Engineer: The binder covers a surface of the putative pre-16S rRNA nuclease where helices lie beside a loop and a strand. What can we learn there from a series of mutants of a two-helix minibinder?

Target: MAFRRGRRLALDIGSVRIGVAQCDPDGILATPLTTVSRRDGDERALTELHALIAEHEPIEIITGLPTSLDGQQRASAEAARSFAQVLAGQTDIPVREVDERFTTTQAHGVLQSAGRSSRQRREIVDSVAAVMILQAAIDQEKRTGQPAGSPIDTTEEP

Starting binder: MTRAERLARIDRQFKENYRLAKTAIRIYRNAPDRGSADAKADLALLERLERLFIRKYKQFLREYN

Co-folded model of the target and the binder:
């Protein structure tokens, strides 16, 4: 089994900001790339993400999914999933969701909702979850020879 | 880009990520609210990130010596 060679992007989709990480084509290291604001609306955020996709030419986009930890999705988690579904419908680049239970991204999501004491600390943490998601997905693919996670379902919501 | 240049770039990225994690950890350990549940959870996440980078760097050195 072989690791697919190619750049990857990972998104940690928060209610206010999206942390973005990227990796080299050989999957050696996931690194922070940028933060995309949702404050001016999701249409603008999606435009910015499409520019990143065009610039970096990833073979895959990876996002975290808070699955089954408490059996219910919070409103911000539902919004994050909806955002990912819209993105997946707008690009030919595969978008996959990876279970956050096996990363520290779950704790990051709680920390974002609970607020932070300083701007400096928020800026430092913004991309860490995306790096952790991406590194975990890369490590899993190297172990198994299969892409991590599952394709995002673009089926229309009820 | 040559193999040597590619490996040197990756080495710099590992070192930069490690420095970022250390800086963030120092800030959280010295924050006024460091005893709060939220600050402790942030710190634990950053400490896991630091350990991940160390592990990946050691793996990189073994594989691309």
């Amino acid at each position: 089994m072989a690791f697919r060679r190619g750049r990857r992007l990972a998104l940690d989709i928060g209610s206010v900001r999206i942390g973005v990480a990227q990796c080299d084509p050989d999957g050696i290291l996931a690194t922070p790339l940028t933060t995309v604001s949702r404050r001016d609306g999701d249409e603008r955020a999606l435009t910015e993400l499409h520019a990143l996709i065009a610039e970096h030419e990833p073979i895959e986009i990876i996002t975290g999914l808070p699955t089954s930890l408490d059996g219910q999705q919070r409103a911000s988690a539902e919004a994050a999933r909806s955002f990912a579904q819209v993105l997946a419908g707008q690009t030919d680049i595969p978008v996959r969701e990876v279970d956050e239970r096996f990363t520290t991204t779950q704790a990051h999501g709680v920390l974002q909702s609970a607020g932070r004491s300083s701007r400096q600390r928020r800026e430092i943490v913004d991309s860490v979850a995306a790096v952790m998601i991406l590194q975990a997905a890369i490590d899993q693919e190297k172990r198994t020879g299969q892409p991590a996670g599952s394709p995002i379902d673009t089926t229309e919501e009820p | 880009m040559t193999r040597a240049e590619r490996l040197a770039r990756i080495d710099r990225q590992f070192k930069e990520n490690y420095r970022l994690a250390k800086t963030a950890i120092r800030i959280y350990r010295n924050a006024p609210d460091r005893g709060s549940a939220d600050a402790k959870a942030d710190l634990a996440l950053l400490e896991r990130l630091e350990r991940l980078f160390i592990r990946k760097y050691k793996q990189f050195l073994r594989e691309y010596n």

Analyst: We can compare how different side chains fit. Every structure and binding verdict here comes from prediction, not measurement.

Engineer: What does L49F do, in the binder's second helix?

Analyst: It ranks better and becomes the parent sequence. The starting binder cannot be placed reliably, whereas F49 settles against the target's V128, V131 and M132. The larger ring probably fills this hydrophobic patch more fully than leucine.

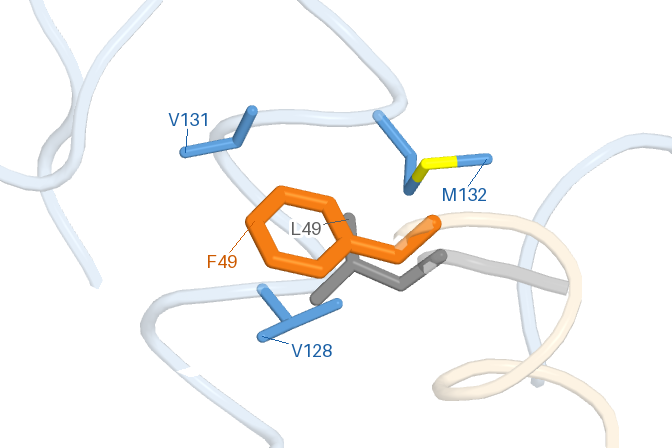
L49F by target V128, V131 and M132, with the old side chain gray, the new one orange and the target's residues blue. The close-ups each come from a single predicted structure, whose polar contacts are dashed; a bond that most other predictions lack is treated as absent in the text.

Engineer: And N17S/Y18L, in the first helix?

Analyst: The pair is predicted to be neutral, so the parent sequence stays. N17 hydrogen-bonds to the backbone of target A30, while serine only grazes target T31. Position 18 makes no lasting contact either way.

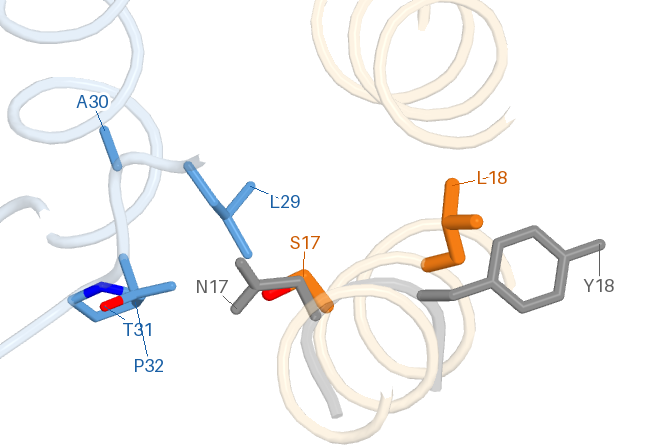
N17S/Y18L with target L29, A30, T31 and P32.

Engineer: What about I27V/L46R, one mutation in each helix?

Analyst: That mutant ranks worse and is dropped. In the parent sequence, I27 rests on target R121 and L46 on target V128, but the mutant has no dependable placement. A charge against hydrophobic V128 is a plausible cause, though this pair cannot separate the two mutations.

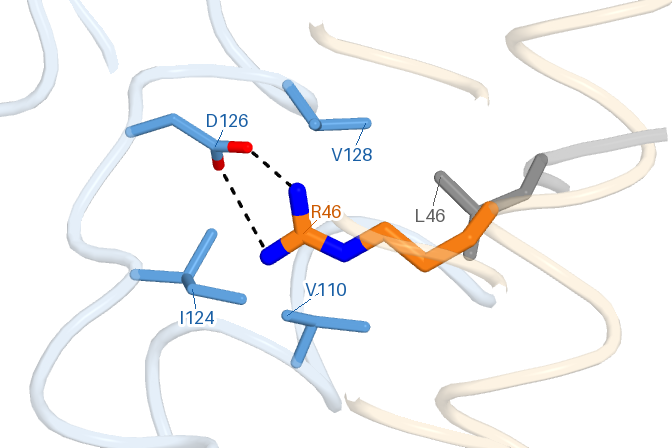
L46R with target V110, I124, D126 and V128.

Engineer: How does A24M/L52M fare?

Analyst: It comes out far ahead in the prediction, and both mutations are kept. In the first helix, A24 meets target I124, and methionine reaches R121 too. In the second, M52 retains leucine's contacts with target M132 and Q135, while binder R48 leaves target F102. The added reach at 24 may help, but either methionine could contribute.

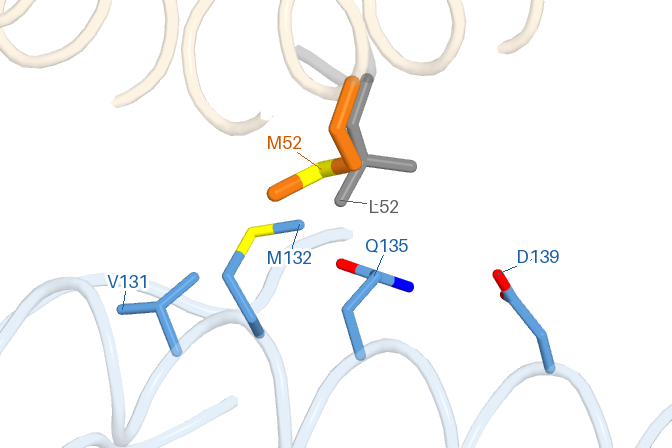
L52M with target V131, M132, Q135 and D139.

Engineer: What happens with R6Y, early in the first helix?

Analyst: It is predicted to be beneficial and joins the parent sequence. Arginine forms a salt bridge with target D26 but sits near the target's positively charged R5. Tyrosine lies along the target's D24, P25 and D26, hydrogen-bonding to both aspartates and the D26 backbone. It probably gains by fitting that loop and removing repulsion.

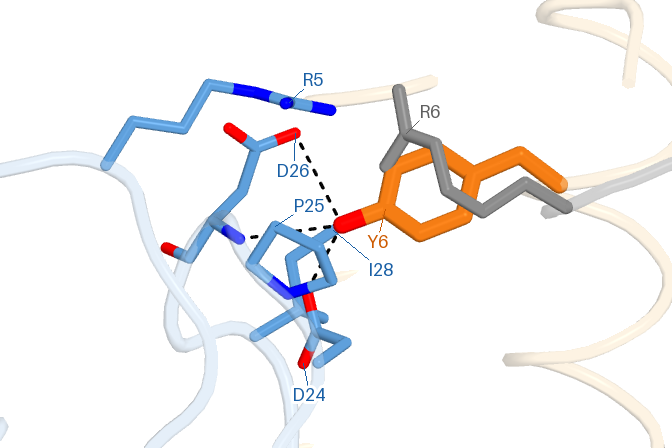
R6Y with target R5, D24, P25 and D26.

Engineer: And D38Q, in the second helix?

Analyst: It ranks about the same and is not kept. Aspartate just brushes target V110, while glutamine lies against A107 and L111. The added contact brings no evident benefit.

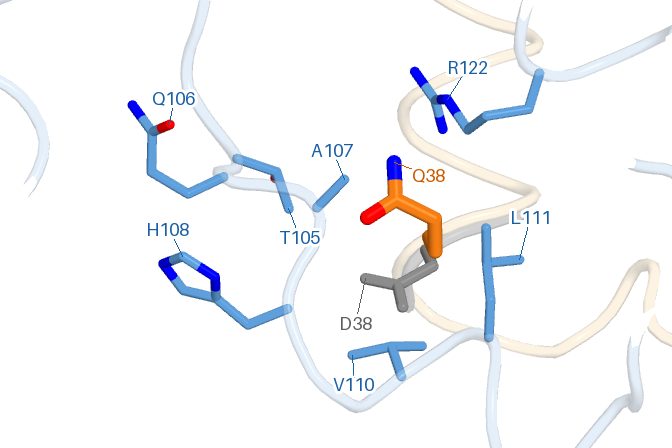
D38Q with target A107, V110 and L111.

Engineer: What does F49W do?

Analyst: It is predicted to be neutral, so phenylalanine stays. F49 now touches target P32, V128, V131 and M132, and tryptophan keeps all but V131. The patch seems to accept either aromatic ring.

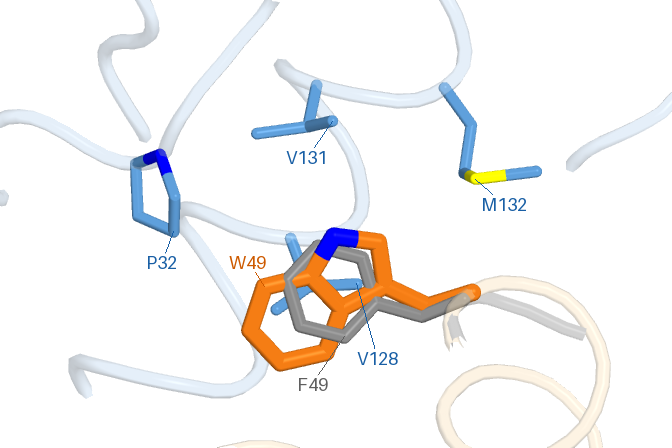
F49W with target P32, V128, V131 and M132.

Engineer: How about Y6K/D42V?

Analyst: That mutant is far less likely to bind, by the model, and is discarded. Lysine trades tyrosine's loop contacts for a salt bridge with target D26 and a like charge near target R5. In the second helix, V42 loses aspartate's salt bridge to target R122, keeping V125 and adding V110. Binder L45 and F49 also lose target A129 and P32, respectively. Either mutation could be responsible.

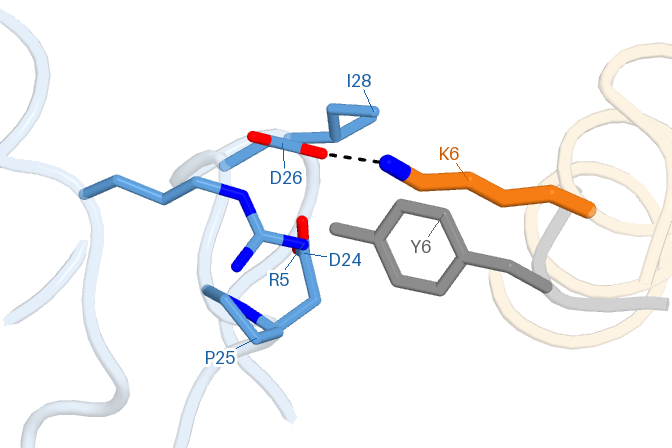
Y6K with target R5, D24, P25 and D26.

Engineer: And M24V?

Analyst: It ranks worse, so methionine stays. Valine holds target I124 but no longer reaches R121, which suggests that length matters here. Elsewhere, binder D38 gains target A107 and binder F49 loses target P32.

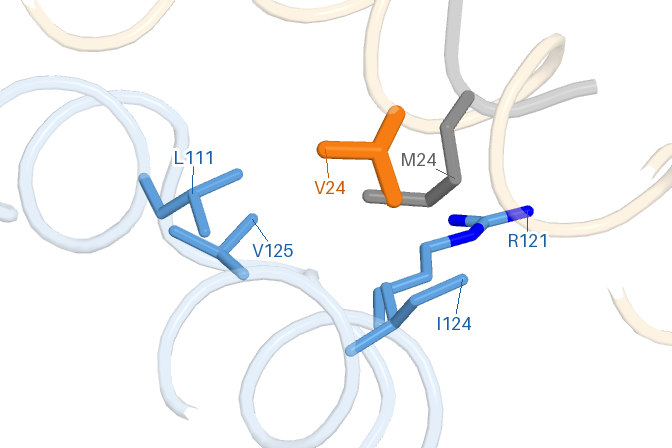
M24V with target L111, R121, I124 and V125.

Engineer: What about I27V by itself?

Analyst: It comes out level in the prediction and is not adopted. Isoleucine now only skims target R121, and valine rests against it. This points to L46R as the trouble in the earlier pair, although the parent sequence has since changed.

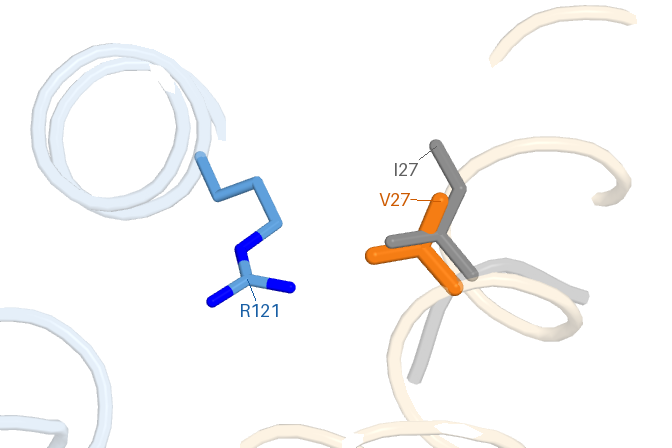
I27V with target R121.

Engineer: How does D38V compare?

Analyst: It is about as likely to bind, by the model, and aspartate stays. Valine sits more fully against target V110 than aspartate does. As with glutamine, extra packing from this position seems to count for little.

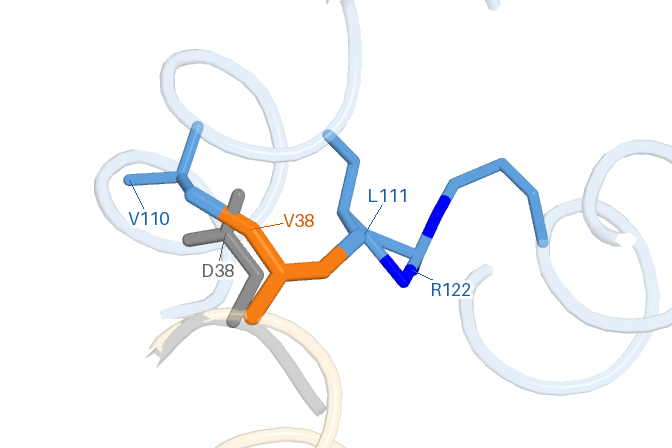
D38V with target V110, L111 and R122.

Engineer: What does Y64N do, at the end of the second helix?

Analyst: It is predicted to be neutral, leaving the parent sequence unchanged. Tyrosine leans on target I28, whereas asparagine finds no stable partner, so that contact looks dispensable.

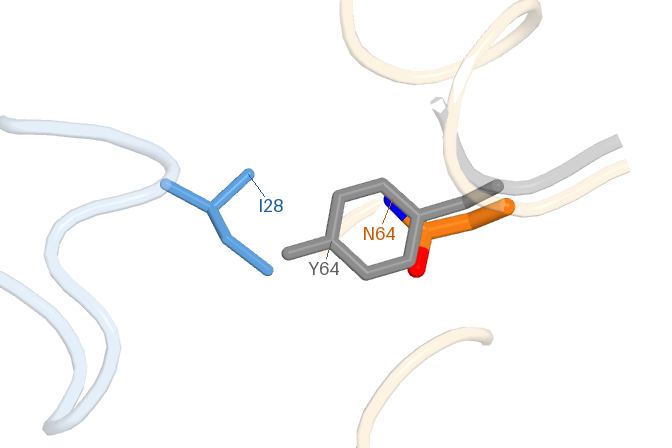
Y64N with target I28.

Engineer: And Y64W?

Analyst: It ranks about the same, and tyrosine stays. Tryptophan keeps target I28 and adds D26, but binder Y6 loses its hydrogen bond to the D26 backbone. These may cancel, or position 64 may simply matter little.

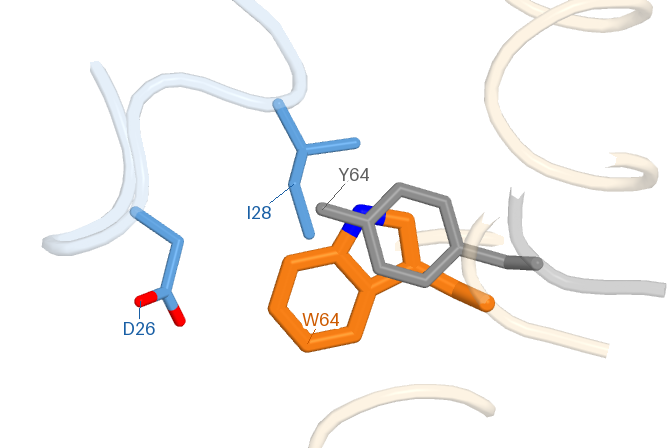
Y64W with target D26 and I28.

Engineer: What happens with F14Q/F49Q?

Analyst: It is predicted to be strongly deleterious and is dropped. F14, in the first helix, covers target I28 and L29, while F49 covers the patch around target V128 and M132. With both glutamines, the binder cannot be placed with confidence. Polar amides presumably suit these greasy surfaces poorly, though each mutation's share is unknown.

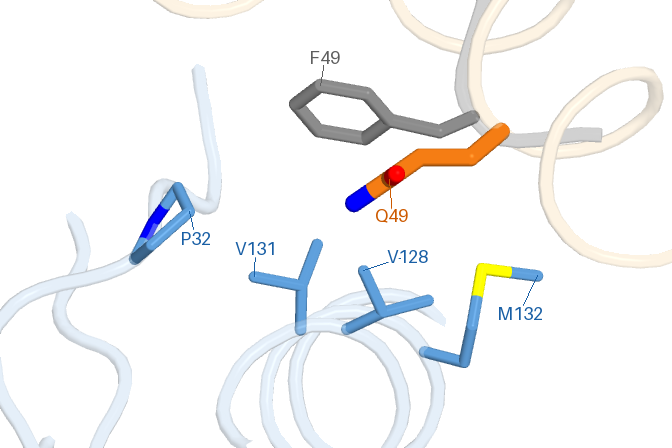
F49Q with target P32, V128, V131 and M132.

Engineer: How about N17R?

Analyst: It comes out far behind in the prediction, so asparagine stays. N17 now lies against target T31, and arginine touches both T31 and P32. Those contacts don't explain the drop. Since serine is tolerated in an earlier pair, bulk or charge may be the problem.

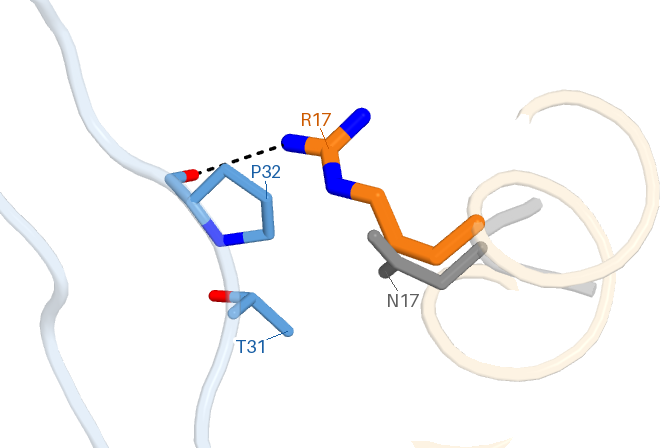
N17R with target T31 and P32.

Engineer: And M24A/F49W?

Analyst: It ranks worse and is not kept. Alanine retains target I124 but loses R121, tryptophan again gives up target V131, and binder D42 loses its salt bridge with target R122. Because F49W alone is neutral in this parent sequence, shortening residue 24 is the likelier cause.

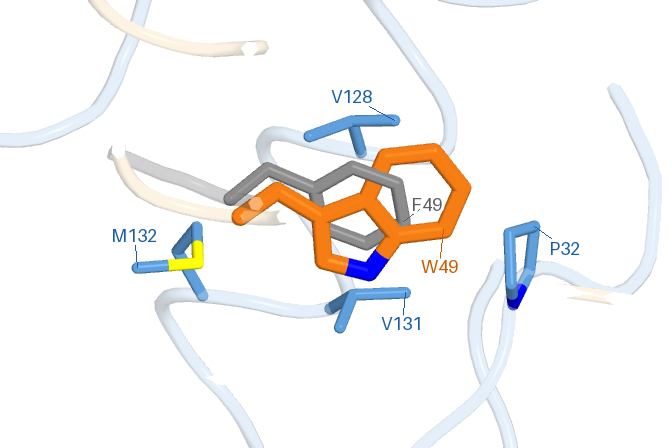
F49W with target P32, V128, V131 and M132.

Engineer: What does F53L do, in the second helix?

Analyst: It is more likely to bind, by the model, and is carried forward. Phenylalanine presses on target L29, which leucine hardly reaches, while binder R55 gains a salt bridge with target D139. The smaller side chain may let the helix settle differently, since the local contact alone doesn't explain the gain.

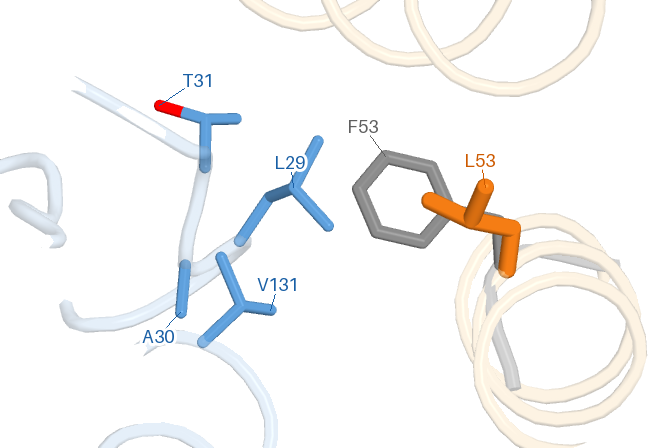
F53L with target L29, A30, T31 and V131.

Engineer: How does N17L/M52Y fare?

Analyst: It is predicted to be deleterious and is set aside. Leucine keeps asparagine's contact with target T31 and adds L29 and P32. Tyrosine meets target M132 and Q135, as methionine does, and binder F14 loses target I28. Crowding at 17 would fit the arginine result, but the ring at 52 could also be responsible.

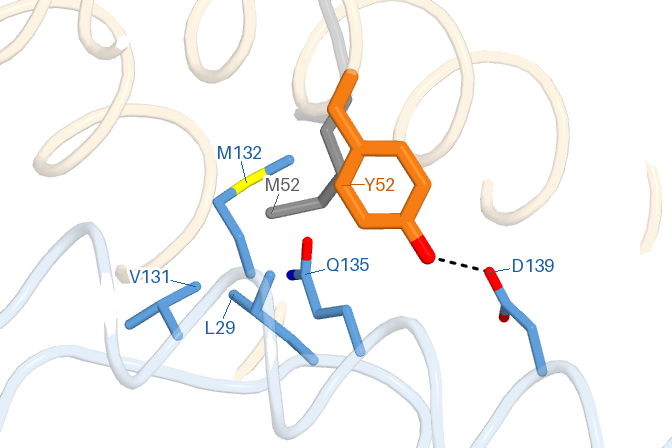
M52Y with target V131, M132, Q135 and D139.

Engineer: Which sequence is best overall?

Analyst: The one carrying R6Y/A24M/L49F/L52M/F53L, which ranks far better than the start and has a confidently predicted interface.

Final binder: MTRAEYLARIDRQFKENYRLAKTMIRIYRNAPDRGSADAKADLALLERFERMLIRKYKQFLREYN

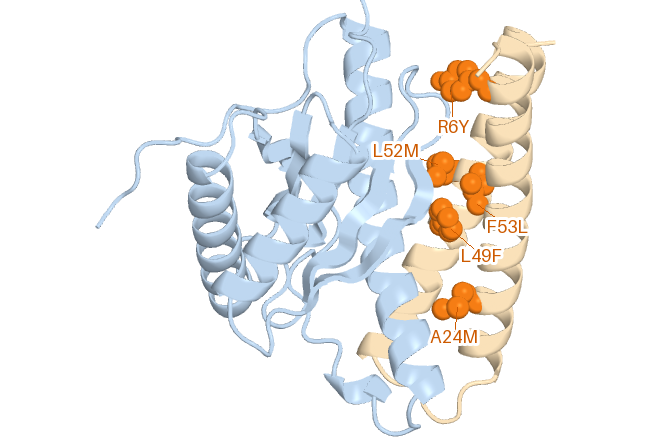
The whole final complex, with the target pale blue, the binder pale orange and side chains that differ from the start as orange spheres.

Engineer: So what does this target want from a binder?

Analyst: The predictions favor an aromatic ring at binder position 49, on the target's V128, V131 and M132, with hydrophobic L45, L46 and M52 around it. At the target's loop, they favor tyrosine at 6 to hydrogen-bond with D24 and D26, while binder F14 covers I28 and L29. They prefer a long methionine at 24, spanning target I124 and R121, and leucine over phenylalanine at 53. Modelled salt bridges join binder D42 to target R122, and binder R55 and K56 to target D139.

Binder positions 27, 38 and 64 tolerate the substitutions tried, and added contact there earns nothing clear. The predictions argue against shortening 24 or placing arginine at 17. From paired mutations only, they also caution against lysine at 6, losing the acid at 42, arginine at 46, and polar replacements for the rings at 14 and 49.